Fitting a nanobody to a plasmid stabilization system protein

How do you grip a surface that mixes oily side chains, charged groups and a bare stretch of backbone? The first need shelter from water, while the others need polar partners to replace the water they lose. That is the problem posed by this site on a bacterial plasmid stabilization system protein.

Target: MKYEFHPAALQEYAEAVEFFAQKDRHQDFIDIIESSIFRVISAPERWPVVQGEIRRYLTPKFSYAILYRVFSDRVVIAAVMSCRRDPNYWQDRLES

Starting nanobody: EVQLVESGGGLVQPGGSLRLSCAASGFNFLLSEMSWVRQAPGKGLEWIGRISVGSYTKYNPSLKSLVTISRDNSKNTLYLQMNSLRAEDTATYYCAKAPDGVFTVDPGVGDLDYWGQGTTVTVSS

The predicted pose of the binder on its target:
Amino acid sequence: MKYEFHPAALQEYAEAVEFFAQKDRHQDFIDIIESSIFRVISAPERWPVVQGEIRRYLTPKFSYAILYRVFSDRVVIAAVMSCRRDPNYWQDRLES
Amino acid sequence: EVQLVESGGGLVQPGGSLRLSCAASGFNFLLSEMSWVRQAPGKGLEWIGRISVGSYTKYNPSLKSLVTISRDNSKNTLYLQMNSLRAEDTATYYCAKAPDGVFTVDPGVGDLDYWGQGTTVTVSS
Repeated sequence: MKYEFHPAALQEYAEAVEFFAQKDRHQDFIDIIESSIFRVISAPERWPVVQGEIRRYLTPKFSYAILYRVFSDRVVIAAVMSCRRDPNYWQDRLES
Repeated sequence: EVQLVESGGGLVQPGGSLRLSCAASGFNFLLSEMSWVRQAPGKGLEWIGRISVGSYTKYNPSLKSLVTISRDNSKNTLYLQMNSLRAEDTATYYCAKAPDGVFTVDPGVGDLDYWGQGTTVTVSS
């Protein structure tokens, strides 16, 4: 099973890592995000659909959400979103 | 520009140990999956192992007990520790990078898009 990031999601992830690096917490954040993605791809349809075909996984730490869509051969990460953000800003990323 | 520069190769006696380094620049090393690959003289490419973004490692089963991959994200450096070296471990060792934003749980040489020039390890008495 492959997974990939929408370019905007990868940028969000990189920015979040940089933010947490200033607090020396970036390794813990990376571990949480990566372990969360591995849980998603091991059972991609386990977490609820929140809009269209986009599903949301809430991370156990840091108050982040992973928004993703399941394809036949891969999972695409649509957002690595702080729960403090507008929950709808990502809606156009995987349309069409 | 992506650059991967391996170092630490050389001549070592059988039973010896060696640590190879790979200095990375021109990309976000912290968010990249990295691999080590080797090629013995006259042989094909042999995938050694991969270290993920979160430092999870996966190794070629035939090499698992002989190698350890680690990374130092503060120095943008990938490491390969090799122990109990044998003559058959004589090879050119390459550091390699997976494409940005595309990852796999079953990595191999076909999933790598940037390669270093390699460092040569010779195991000989």

Numbering is sequential along each chain, with no antibody scheme. All structures and outcomes here are computed predictions, untested by experiment.

At the start, the binder's CDR1 loop lays L30 and L31 against the target's helices. CDR2 surrounds target E34, and CDR3 pairs its backbone with the target strand carrying Y3 and F5. Each trial edits the best binder so far, called the parent sequence, and is compared with it.

1. Does Y56R leave binding better or worse? Result: Better, in the prediction. The tyrosine rests against target E34 and F38. Arginine keeps the F38 contact, reaches target S35 and forms salt bridges with D31 and E34, suggesting that positive charge suits this acidic patch. The edit is kept.

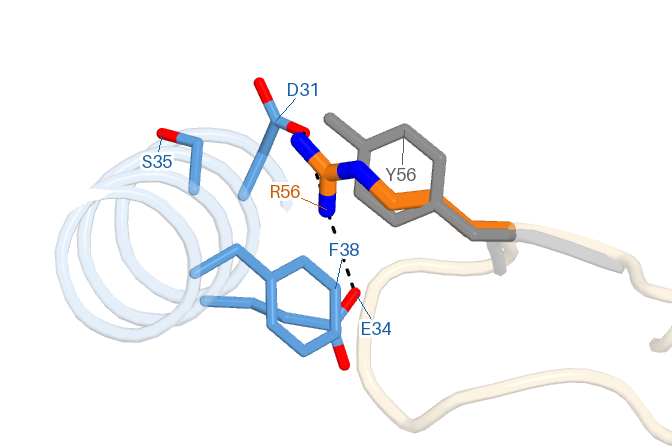
Y56R beside target D31, E34, S35 and F38, with the old side chain gray, the new one orange and target residues blue. These views use one predicted model apiece and draw its polar contacts as dashes; the text follows the consensus of the predictions, so the two can differ.

2. What's the likely effect of G54A/S55G/F103Y? Result: Likely a gain in binding. Binder A54 adds packing against target E34 while keeping its backbone hydrogen bond, and G55 gives up only a marginal contact. Binder Y103 holds target Y3 and F5 as phenylalanine did, and binder D111 gains a salt bridge to target K2. All three edits carry forward, with no way to divide the credit.

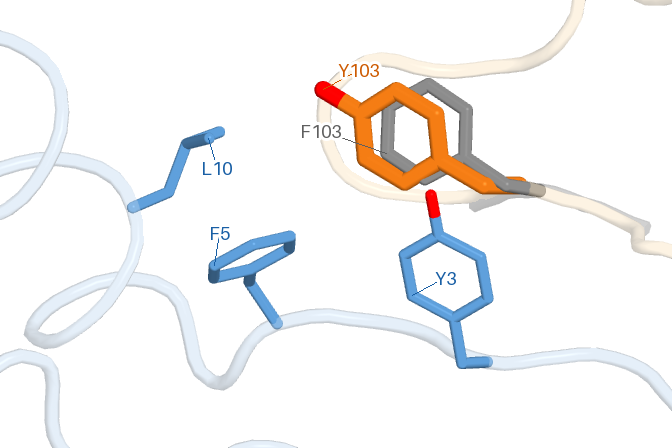
F103Y with target Y3, F5 and L10.

3. What happens to binding with L30E/K58A/V105I? Result: It likely drops sharply. Binder L30 nestles against target V17 and I30, whereas glutamate only grazes V17 and H26. Binder position 58 stays out of contact and 105 keeps its partners, so putting a charge on a hydrophobic patch is the leading suspect, though not an isolated one.

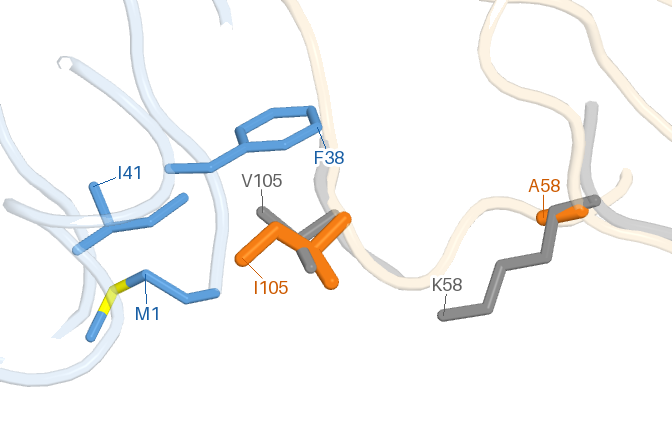
V105I and K58A, with target M1, F38 and I41.

4. Is L31M/A54F/Y103L harmful or helpful? Result: Very harmful, the prediction suggests. The original residues grip target Y13 and A14, E34, and Y3 and F5, respectively. With all three loops altered, the variant cannot be placed reliably, and no single edit can be blamed.

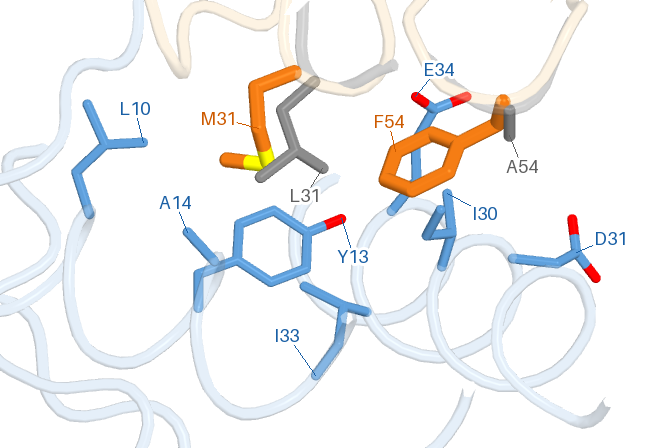
A54F and L31M laid onto the parent sequence's pose, near target Y13, A14, I30 and E34.

5. Does Y103D make binding stronger or weaker? Result: Much weaker, as modelled. The tyrosine ring lies against target Y3 and F5, while aspartate yields no convincing complex. A small, charged side chain is probably a poor partner for these aromatics.

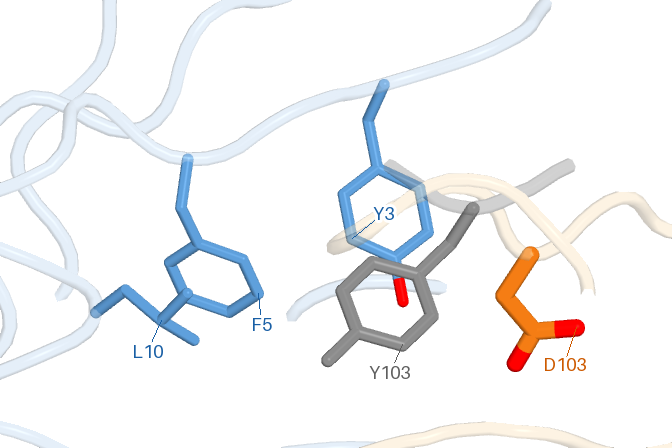
Y103D with target Y3, F5 and L10.

6. What should we expect from R56Y? Result: Likely a large loss in binding. Restoring tyrosine removes the salt bridges to target D31 and E34 and the packing against F38, leaving a faint touch on E34. This supports a preference for positive charge here.

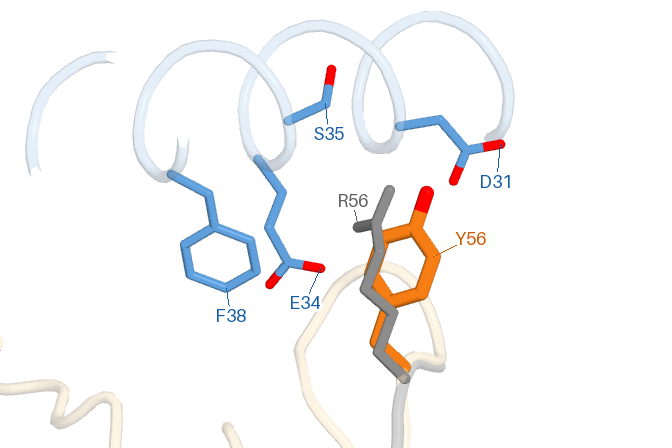
R56Y with target D31, E34, S35 and F38.

7. Where does binding go with E33Q? Result: It likely goes up. Neither side chain touches the target steadily, and binder D111 loses its salt bridge to target K2, so the contacts don't explain the gain. Shedding a negative charge may help against an acidic surface. Q33 joins the parent sequence.

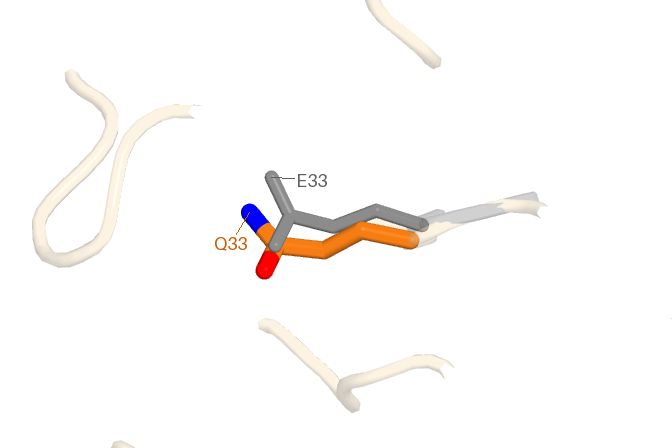
E33Q, with no target residue close enough to draw.

8. Does N28D/L31F/D100P hurt or help? Result: It is predicted to hurt badly. Binder F31 spreads beyond target Y13 and A14 to L10 and V17, but binder L30 and V53 both lose target I30. Light contacts from binder positions 28 and 100 vanish too. New contacts in CDR3 apparently cannot compensate, and the culprit remains unclear.

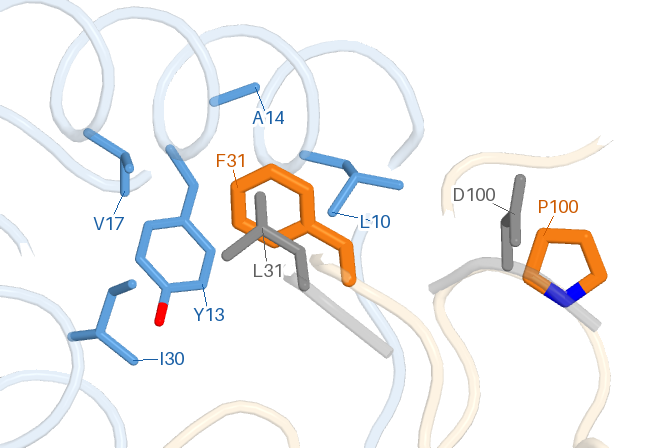
L31F and D100P with target L10, Y13, A14, V17 and I30.

9. Is binding better or worse after V53W? Result: Far worse, by prediction. Valine sits against target I30 while its backbone hydrogen-bonds to target E34. Tryptophan leaves the binder without a dependable placement, plausibly because its double ring is too large.

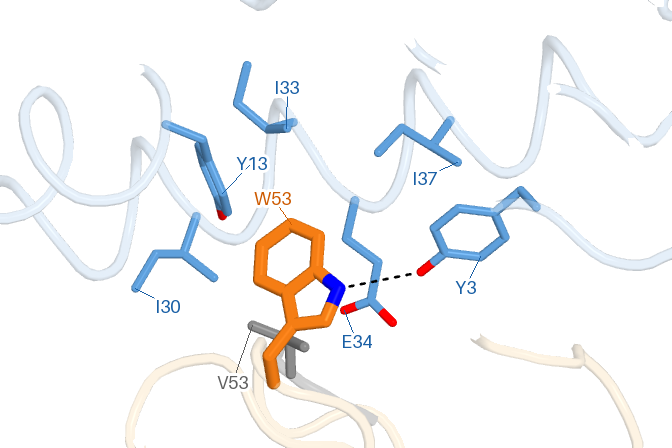
V53W among target Y13, I30, I33, E34 and I37.

10. What's the likely effect of R56K? Result: Likely no real change. Arginine now forms a salt bridge with target E34 alone, and lysine merely brushes that residue. The charge may therefore matter more than a particular bridge. The parent sequence keeps R56.

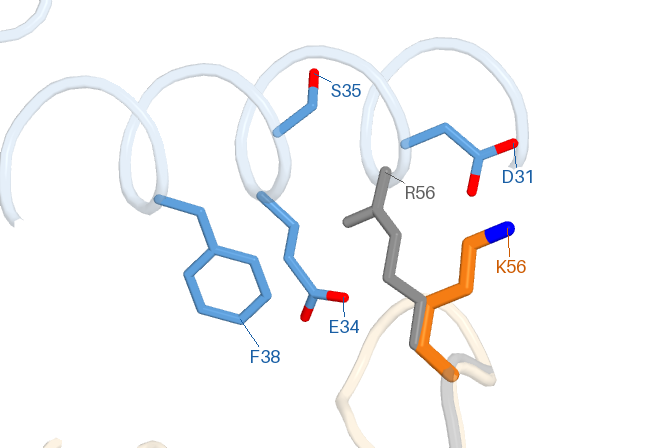
R56K with target D31, E34, S35 and F38.

11. What happens to binding in the T104V variant? Result: It likely rises. Threonine only skims target M1 and K2, whereas valine settles against K2. Swapping a hydroxyl for a methyl probably suits the hydrocarbon stem of that lysine. The edit is kept.

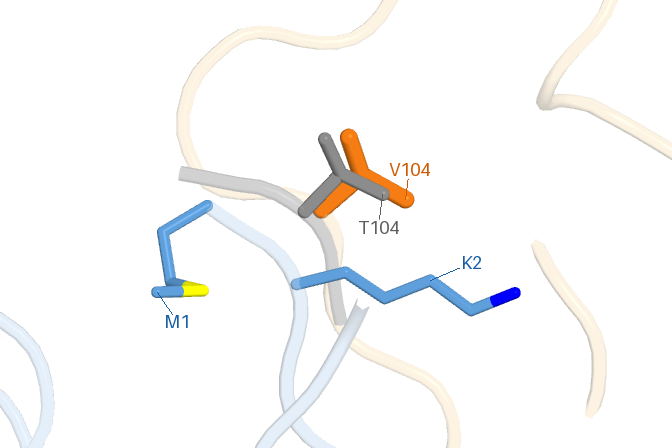
T104V with target M1 and K2.

12. Is L30W harmful or helpful? Result: Harmful, as computed. Tryptophan keeps leucine's contacts with target V17 and I30 and adds A14. However, binder L31 trades target I30 for L10, and binder V53 loses I30 as well. The larger ring seems to unsettle its neighbors.

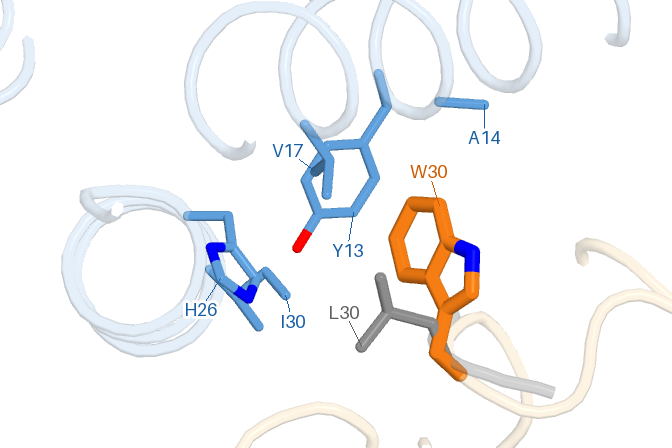
L30W with target A14, V17, H26 and I30.

13. Does V53I bind better or worse than the parent sequence? Result: Worse, in the model. Isoleucine makes the same contacts with target I30 and E34, but binder L31 no longer reaches I30. Even one extra carbon may crowd this spot.

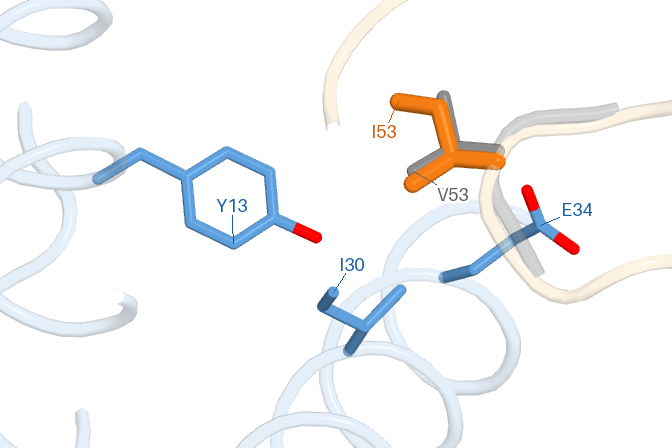
V53I with target Y13, I30 and E34.

14. What is A54R likely to do? Result: Likely a large loss in binding. Arginine gains a salt bridge to target D31 but gives up alanine's backbone hydrogen bond to E34. Binder S52 also loses its bond to E34, while binder L30 and V53 slip off target V17 and I30, respectively. The bulk appears to cost more than the charge earns.

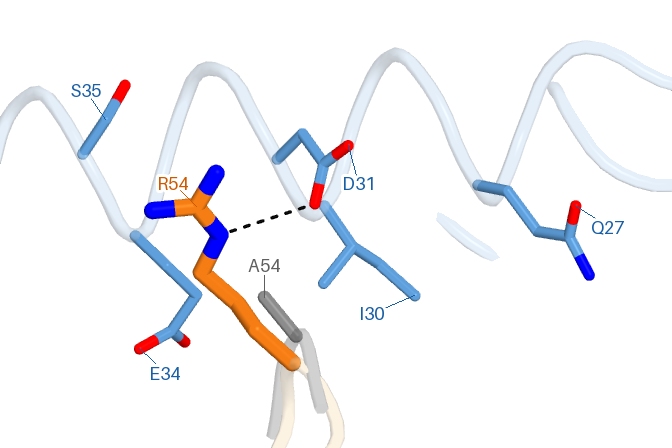
A54R with target I30, D31 and E34.

15. How does binding respond to N28S? Result: It likely stays put. Asparagine hardly reaches target A14, and serine has no lasting contact, which suggests a peripheral position. Binder L31 loses target I30 here without evident cost, so that contact alone may not explain trial 13. N28 stays.

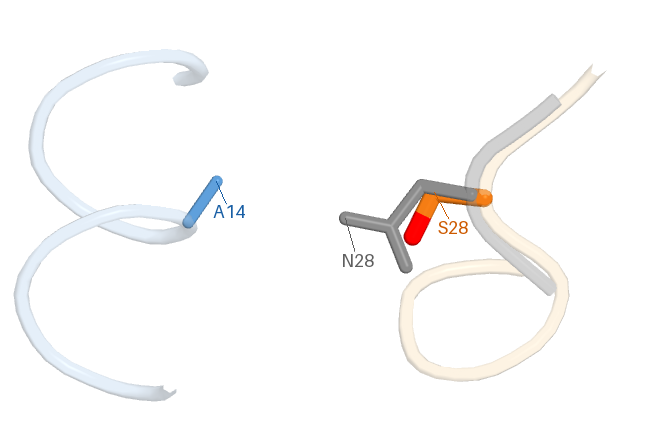
N28S near target A14.

16. Does R56H/G101R/Y103V help or harm? Result: It is expected to harm. Binder R101 keeps glycine's backbone pairing with target F5, adding a salt bridge to target E4 and packing against P7 and L10. But binder H56 lacks the bridge to target E34, binder A54 loses its hydrogen bond there, and binder V103 falls short of target F5. The losses seem to dominate, though the edits cannot be separated.

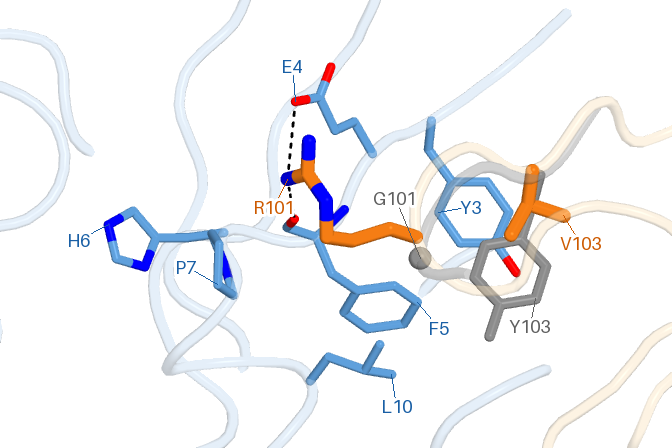
G101R and Y103V with target Y3, E4, F5, P7 and L10.

17. Does S52D leave binding better or worse? Result: Much worse, as predicted. Serine hydrogen-bonds to target E34, while aspartate just grazes target F38. The backbone bonds from binder V53 and A54 to E34 disappear too, probably because a donor has become a carboxylate that repels the glutamate.

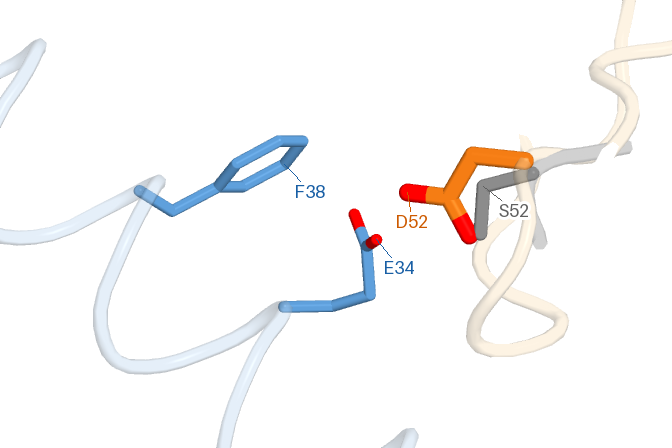
S52D with target E34 and F38.

18. What's the likely effect of A54Y? Result: Likely a steep loss in binding. Alanine tucks against target E34, but with tyrosine no trustworthy arrangement emerges. As with arginine, lack of room is a reasonable explanation.

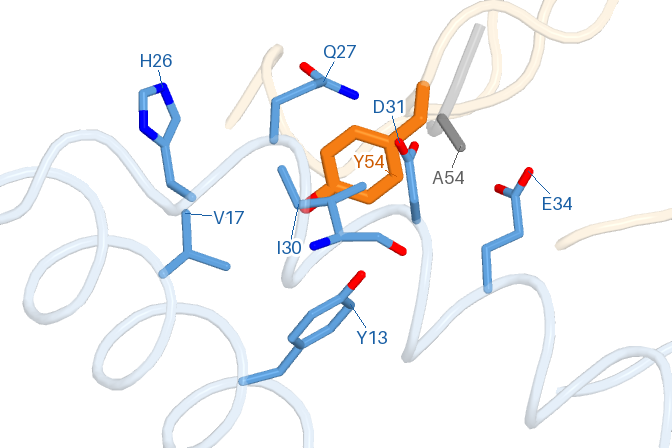
A54Y laid onto the parent sequence's pose, near target Q27, I30, D31 and E34.

19. What happens to binding with G101Y? Result: It likely goes down. Tyrosine preserves the backbone bond to target F5 and adds packing against target L10, so the contacts offer no explanation. Perhaps the loop benefits from glycine's backbone freedom.

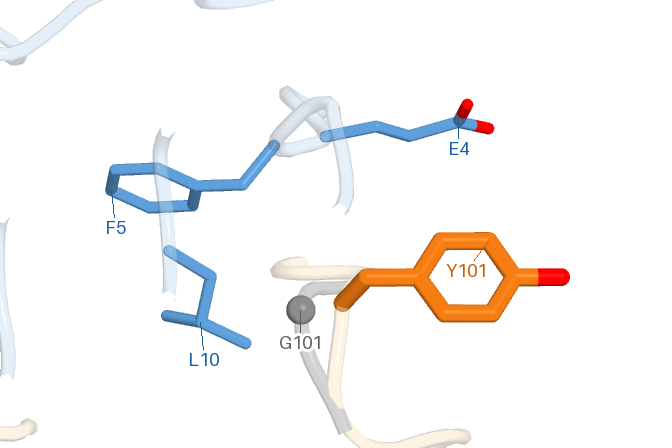
G101Y with target E4, F5 and L10.

The best design comes from trial 11 and carries E33Q/G54A/S55G/Y56R/F103Y/T104V. It is predicted to bind far better than the start, with a confidently modelled interface.

Final sequence: EVQLVESGGGLVQPGGSLRLSCAASGFNFLLSQMSWVRQAPGKGLEWIGRISVAGRTKYNPSLKSLVTISRDNSKNTLYLQMNSLRAEDTATYYCAKAPDGVYVVDPGVGDLDYWGQGTTVTVSS

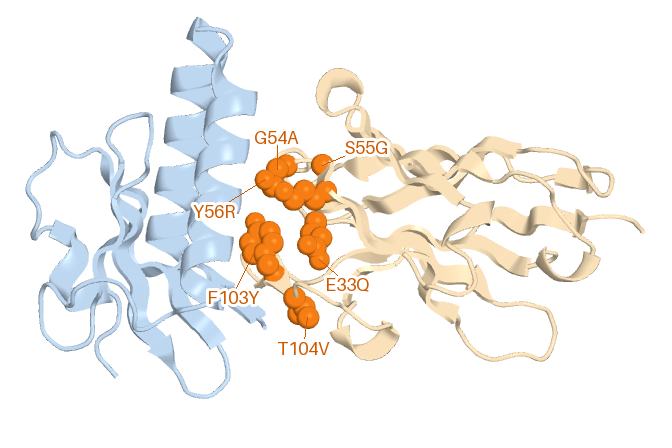
The final complex, with the target pale blue, the binder pale orange and side chains that differ from the start as orange spheres.

So what does this target want? Around target E34, the predictions favor a compact cradle of hydrogen bonds from binder S52 and the backbone of V53 and A54. They also favor arginine or lysine at binder position 56, and glutamine over glutamate at 33.

On the helical patch of target Y13, A14, V17 and I30, they favor modest aliphatic side chains: binder L30, L31 and V53. Along the target's first strand, binder G101, Y103 and V105 pair backbones with target F5, Y3 and M1. Glycine is preferred at binder position 101, an aromatic ring at 103, and valine at 104 against target K2.

The predictions argue against acids at binder positions 52 and 103, and probably 30, and against extra bulk at 30, 53, 54 or 101. In these models, a new contact rarely pays when it disturbs the hold on target E34 or I30.